# Nanobody substitutions against a pRiA4b Orf3-like protein

The target was a plasmid pRiA4b Orf3-like domain-containing protein from Lactobacillaceae.

Target sequence: MAEIAALEISIKLKDIKPAVSRKLIVPVTIRYDQLHVLLQLAFGWTNSHLYSFRVKHQPDREYVGYVDDMGIGGEQILASQAYVYPDLQNNEILYTYDFGEDWEHVIALKRVLTFDEIQGVQVPSCTWSRGANQAEDGQDAEAAVEFNRQSLNQELTLWSRAGEQMIRADDLGLIPKFY

Starting nanobody, numbered sequentially along the chain: EVQLVESGGGLVQAGDSLRLSCTASGRTSSIRIVAWFRQAPGKEREFVSVIRWRTGRTDYADSVRGRFSISADSAKNTVYLQMNSLKPEDTAVYYCAVATKSIIGYPFPPENYDHWGQGTQVTVSS

Structure prediction before any mutation:
Amino acid sequence: MAEIAALEISIKLKDIKPAVSRKLIVPVTIRYDQLHVLLQLAFGWTNSHLYSFRVKHQPDREYVGYVDDMGIGGEQILASQAYVYPDLQNNEILYTYDFGEDWEHVIALKRVLTFDEIQGVQVPSCTWSRGANQAEDGQDAEAAVEFNRQSLNQELTLWSRAGEQMIRADDLGLIPKFY
Amino acid sequence: EVQLVESGGGLVQAGDSLRLSCTASGRTSSIRIVAWFRQAPGKEREFVSVIRWRTGRTDYADSVRGRFSISADSAKNTVYLQMNSLKPEDTAVYYCAVATKSIIGYPFPPENYDHWGQGTQVTVSS
Repeated sequence: MAEIAALEISIKLKDIKPAVSRKLIVPVTIRYDQLHVLLQLAFGWTNSHLYSFRVKHQPDREYVGYVDDMGIGGEQILASQAYVYPDLQNNEILYTYDFGEDWEHVIALKRVLTFDEIQGVQVPSCTWSRGANQAEDGQDAEAAVEFNRQSLNQELTLWSRAGEQMIRADDLGLIPKFY
Repeated sequence: EVQLVESGGGLVQAGDSLRLSCTASGRTSSIRIVAWFRQAPGKEREFVSVIRWRTGRTDYADSVRGRFSISADSAKNTVYLQMNSLKPEDTAVYYCAVATKSIIGYPFPPENYDHWGQGTQVTVSS
């Protein structure tokens, strides 16, 4: 039986026109905190706000970077303690960044890849993209943040070289502004 | 600068409905989110409901979910709070607030809002 090594996922930024989306290849063992970092890079976010993940049809559980009393009254699980694949196998996942602006991303599994299929493939990587990054926190809309897939993939080589070691937000320059 | 004027408060009986309005003027293009708060005598100001200007997405405090509804008419720069099935516990001064700056965390703390209305009294008698 071929062992699953990676996931191809699509991510669409909801309620934005023209459409903004990315397709990523990520390790099958990716945790929610790691996926948060990849999504920050893939959409040009600055890790300046709280985030949560939830399974689209399971609204009473959320995966968060920080457990607090302020949530929606359901179960909060640390993103660093949960793997994405068990949820993504049969569900779409919603990623909300910035609870003021409510930037919502819909994540779907497109296919799984075996070790043979990822030979010569950078993991993680962005394989397809549409639309520009959005202005965050009062950035000038006319200076909309340009998305460059090659530049993103260059940054993601740090992940590849670290192997299965933890890639942290500060390793990629995404230090939370609220700490 | 943004100015906010609330209206629609009054004295009603338990089970009644009221609709509050909040009309914004001034630099209304800077509005990001609009919220209703309320403050009963001797208590701290508490979050009631929020609406995001860009998307129309809303949230509610648990104590009002299912009874209150927030909506906006952006053409009139007006936000409404429809309050149904009112209870004596809903008695408070209701405040409209806007945030024109980015919010780091949750929209619930009143500290995140930089412009406030004068408030309108809602009294629900048994």

Every structure and binding outcome here was computed, and none has been checked by experiment.

## 1. Proline 107 to asparagine

Changing the binder's proline 107 to asparagine compromised predicted affinity. This CDR3 proline had rested against target Phe99, and the mutant could not be placed confidently on the target. A flexible, polar residue probably suited that aromatic neighbor less well. The starting design remained the incumbent.

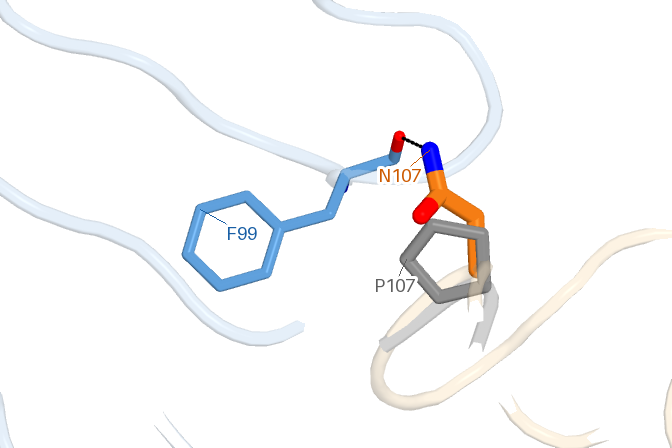
Proline 107 to asparagine, with the old side chain gray, the new one orange and target Phe99 blue. The close-ups each come from a single predicted structure, whose polar contacts are dashed; the text follows the consensus of the predictions, so the two can differ.

## 2. Tyrosine 106 to methionine

For predicted binding, tyrosine 106 to methionine was very harmful. In CDR3, Tyr106 had contacted target Leu50, Asp68, Met70, Gly71 and Phe99 and hydrogen-bonded to Asp68. Methionine offers neither a ring nor a hydroxyl, which may explain why no reliable complex emerged.

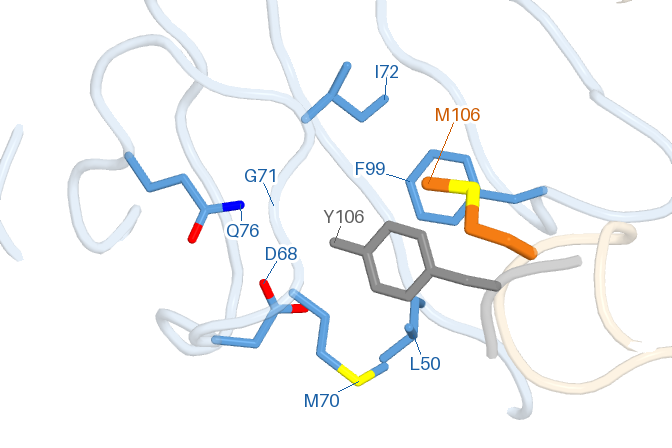
Tyrosine 106 to methionine among target residues including Leu50, Asp68, Met70 and Phe99.

## 3. Arginine 52 to glutamine

Weaker binding was computed for arginine 52 to glutamine in CDR2. Arginine had hydrogen-bonded to the backbone of target Phe99 and Gly100. Glutamine kept the Gly100 bond and the packing against target Asp102, but was perhaps too short to do more. The binder shifted, gaining some contacts and losing others, including the bond from its Tyr106 to target Asp68.

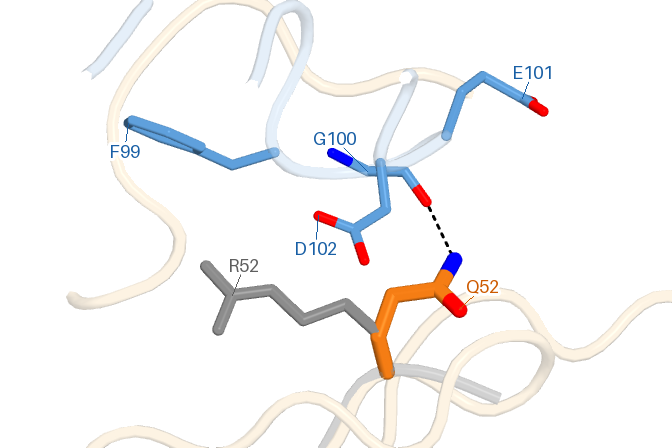
Arginine 52 to glutamine near target Phe99, Gly100 and Asp102, with the old binder overlaid on the new pose.

## 4. Arginine 57 to lysine

Arginine 57 to lysine gave a predicted binder about equivalent to the incumbent. The CDR2 arginine had formed salt bridges with target Asp102 and Glu104, while lysine paired with Asp15 and Glu104. Either positive side chain apparently suited this acidic patch. The substitution was not kept.

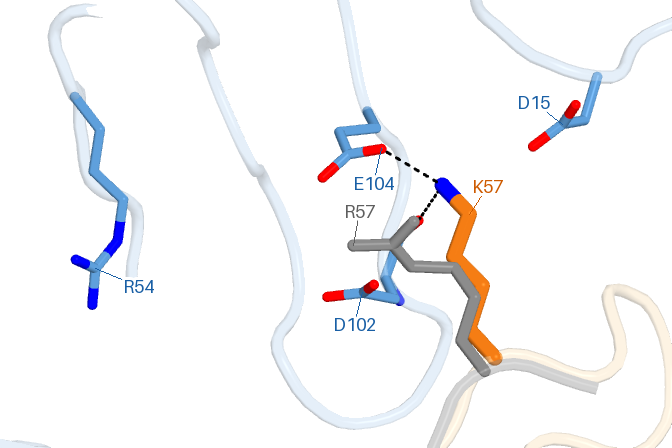
Arginine 57 to lysine beside target Asp15, Arg54, Asp102 and Glu104.

## 5. Serine 102 to tyrosine, tyrosine 106 to leucine

Together, serine 102 to tyrosine and tyrosine 106 to leucine severely compromised predicted affinity. In CDR3, Ser102 had hydrogen-bonded to target His49 and Asp137, and Tyr106 to Asp68. The mutant had no dependable pose. Crowding at position 102, the lost ring and hydroxyl at 106, or both could have been responsible.

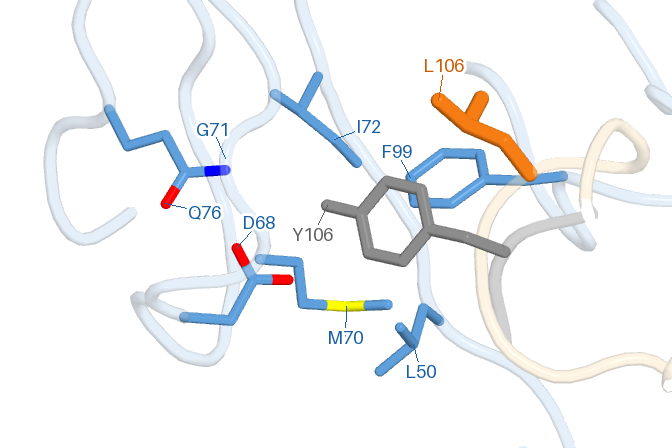
Tyrosine 106 to leucine near target Leu50, Asp68, Met70 and Phe99.

## 6. Serine 102 to methionine, isoleucine 103 to threonine

For modelled binding, serine 102 to methionine with isoleucine 103 to threonine was very damaging. Methionine lacks the hydroxyl that serine offered target His49 and Asp137. Binder Ile103 had bonded to His49 through its backbone, which threonine could in principle also do. That casts suspicion on position 102, but the mutant's placement was uncertain and neither substitution was tested alone.

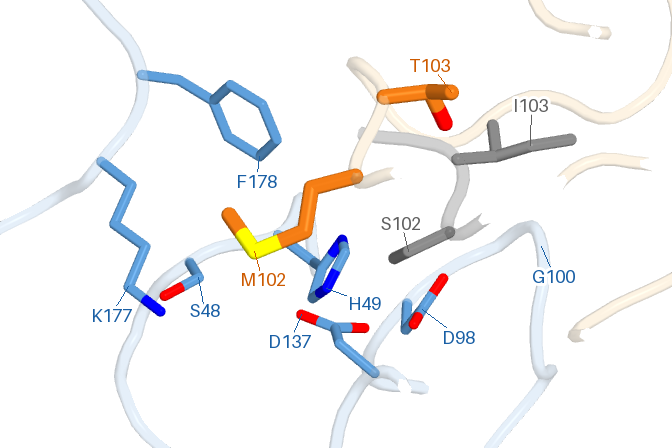
Serine 102 to methionine and isoleucine 103 to threonine near target His49, Gly100 and Asp137.

## 7. Arginine 32 to asparagine

Much weaker binding was computed for arginine 32 to asparagine. This CDR1 arginine had made a salt bridge with target Glu101. Short, neutral asparagine cannot supply that charge pairing, a plausible reason the mutant found no convincing fit.

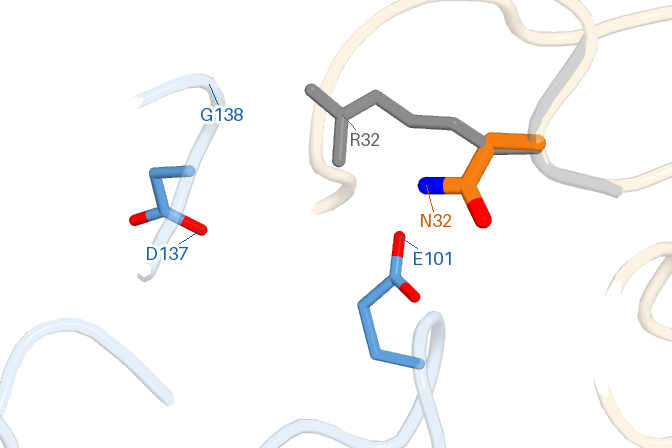
Arginine 32 to asparagine, overlaid on the earlier pose, near target Glu101, Asp137 and Gly138.

## 8. Tyrosine 106 to phenylalanine

Relative to the incumbent, tyrosine 106 to phenylalanine made a poorer predicted binder. The ring remained, but the hydroxyl available to target Asp68 was gone and the pose became uncertain. The setback was smaller than with methionine, suggesting that both ring and hydroxyl contributed.

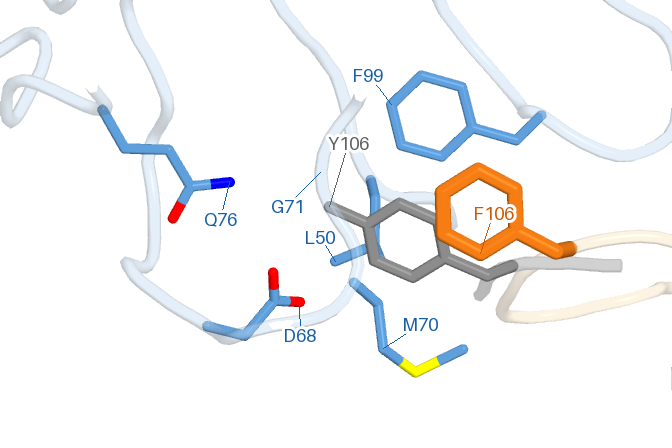
Tyrosine 106 to phenylalanine beside target Leu50, Asp68, Met70 and Phe99.

## 9. Isoleucine 104 to proline, proline 109 to methionine

Combining isoleucine 104 to proline with proline 109 to methionine boosted predicted affinity. Binder Ile104 had leaned on target Phe178, whereas proline only grazed His49 and Leu50. Position 109 touched target Met70 before and after. These contacts do not explain the gain, and neither CDR3 substitution can be credited alone. Both entered the new incumbent.

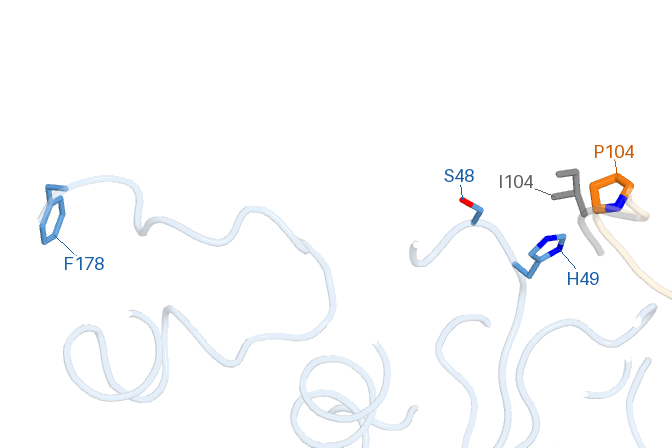
Isoleucine 104 to proline near target Ser48, His49 and Phe178.

## 10. Arginine 57 to tyrosine, proline 104 to tyrosine

For predicted binding, arginine 57 to tyrosine plus proline 104 to tyrosine was very harmful. The incumbent's Arg57 had formed salt bridges with target Asp15, Asp102 and Glu104, which neutral tyrosine cannot replace. Extra bulk at binder position 104 may also have hurt. No trustworthy complex was obtained, and the pair was dropped.

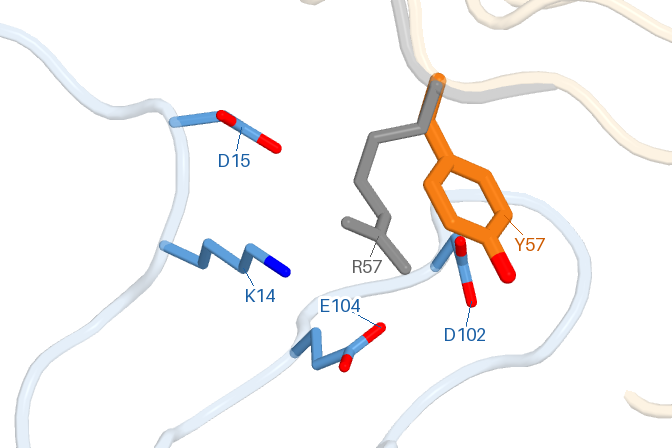
Arginine 57 to tyrosine, overlaid on the earlier pose, near target Lys14, Asp15, Asp102 and Glu104.

## 11. Proline 104 to glycine, tyrosine 106 to leucine

Far weaker binding was computed for proline 104 to glycine with tyrosine 106 to leucine. The binder's position on the target was left unresolved. Glycine may have loosened CDR3, while leucine gave up the aromatic packing and the bond to target Asp68. The latter fits earlier losses at position 106, though the two effects could not be separated.

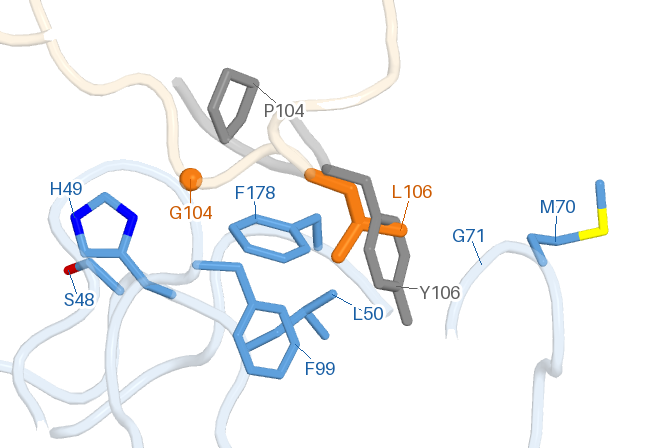
Proline 104 to glycine and tyrosine 106 to leucine near target His49, Leu50, Met70 and Phe99.

## 12. Isoleucine 103 to glutamate

Isoleucine 103 to glutamate made a poorer predicted binder than the incumbent. Isoleucine had lain against target Gly100 and made a backbone hydrogen bond to His49. Glutamate lost both, merely brushing target His49 and Asp98. A negative charge was probably unwelcome on this acidic surface.

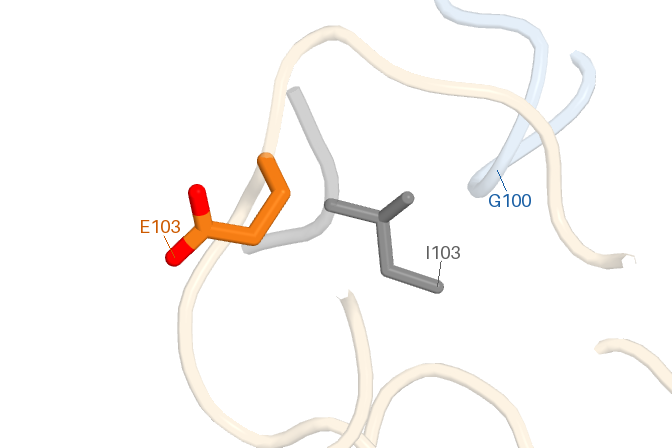
Isoleucine 103 to glutamate beside target Gly100.

## 13. Threonine 55 to phenylalanine

The threonine 55 to phenylalanine substitution raised predicted affinity. The CDR2 threonine had scarcely reached target Asp15, Ile16 and Glu101. Phenylalanine settled against these as well as Asp102 and Trp103, its large ring apparently filling unused space. Binder Ile33 also gained contact with target Gly100, while binder Arg52 lost its packing against Glu101. This mutant became the incumbent.

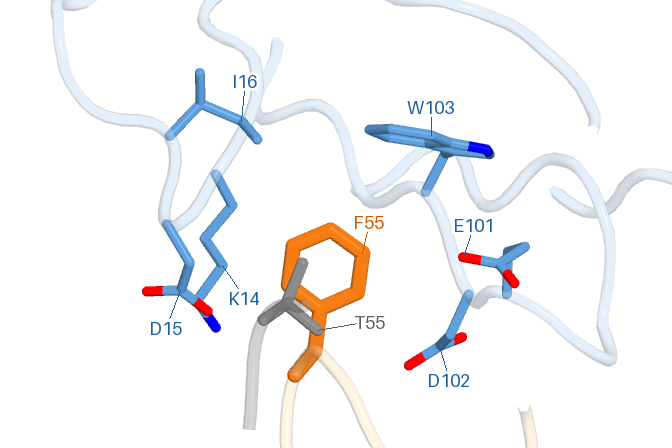
Threonine 55 to phenylalanine among target Asp15, Ile16, Glu101, Asp102 and Trp103.

## 14. Phenylalanine 55 to asparagine

For modelled binding, phenylalanine 55 to asparagine was harmful. Asparagine hydrogen-bonded to the backbone of target Glu101 but surrendered the ring's broad packing, and binder Ile33 lost touch with target Gly100. As with threonine, a small polar residue seemed to cover too little surface. Phe55 stayed.

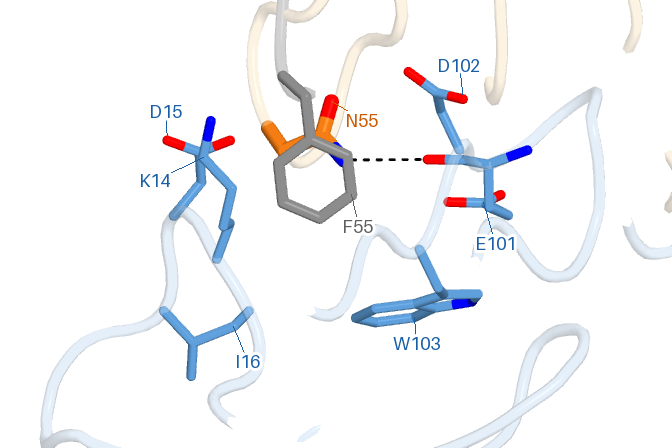
Phenylalanine 55 to asparagine among target Asp15, Ile16, Glu101, Asp102 and Trp103.

## 15. Arginine 54 to isoleucine

Much weaker binding was computed for the binder's arginine 54 to isoleucine. This CDR2 arginine had rested on target Trp103 and, in the starting design, also paired with Glu101. The mutant could not be positioned reliably, perhaps because isoleucine lacks both the reach and the charge.

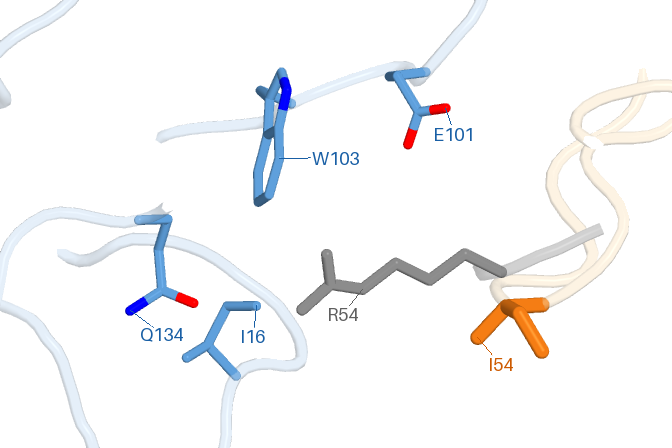
Arginine 54 to isoleucine, overlaid on the earlier pose, near target Ile16, Glu101, Trp103 and Gln134.

## 16. Isoleucine 33 to leucine

Relative to the incumbent, isoleucine 33 to leucine made a better predicted binder, and it was kept. Both versions of this CDR1 residue sat against target Gly100, so the contacts leave the gain unexplained. Moving the side chain's branch away from the backbone may have eased the fit.

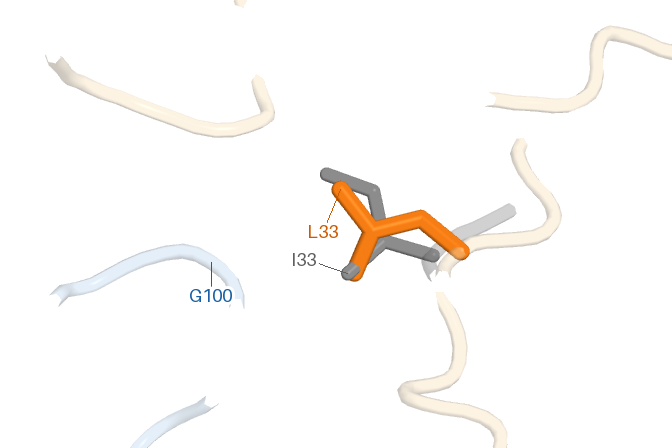
Isoleucine 33 to leucine beside target Gly100.

## What this target wants from a binder

The best design carried Leu33, Phe55, Pro104 and Met109, and was predicted to bind far better than the starting nanobody.

Final sequence: EVQLVESGGGLVQAGDSLRLSCTASGRTSSIRLVAWFRQAPGKEREFVSVIRWRFGRTDYADSVRGRFSISADSAKNTVYLQMNSLKPEDTAVYYCAVATKSIPGYPFMPENYDHWGQGTQVTVSS

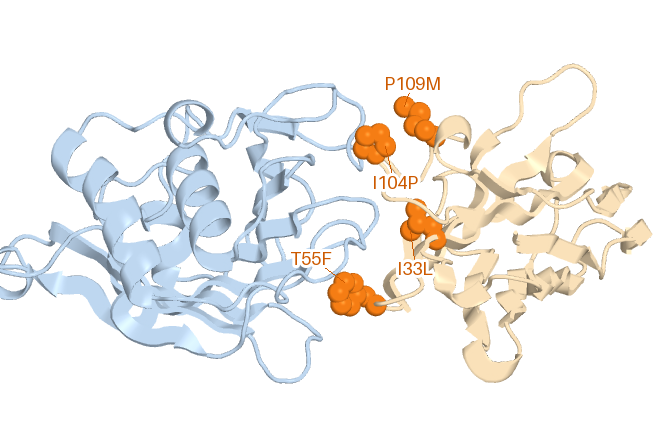
The final complex, with the target pale blue, the binder pale orange and the substituted side chains as orange spheres.

The predictions favor positive charge facing the target's acidic residues. Binder Arg32 and Arg54 paired with target Glu101, Arg52 with Asp102, and Arg57 with Asp15, Asp102 and Glu104. Lysine served about equally well at position 57.

They also favor aromatic side chains at two binder sites: Phe55 against target Ile16 and Trp103, and Tyr106 against Leu50, Met70 and Phe99, with a hydroxyl for Asp68. Around these, the preferred binder had small, polar Ser102 for target His49 and Asp137, nonpolar Leu33 and Ile103 over Gly100, and Pro107 on Phe99. Binder Pro104 and Met109 are supported only as a pair.

The predictions argue against neutralizing the interface arginines, replacing Tyr106, making position 103 acidic, or putting small polar residues at 55 or 107. Bulk at 102 also looks risky, although it was only tried alongside other substitutions.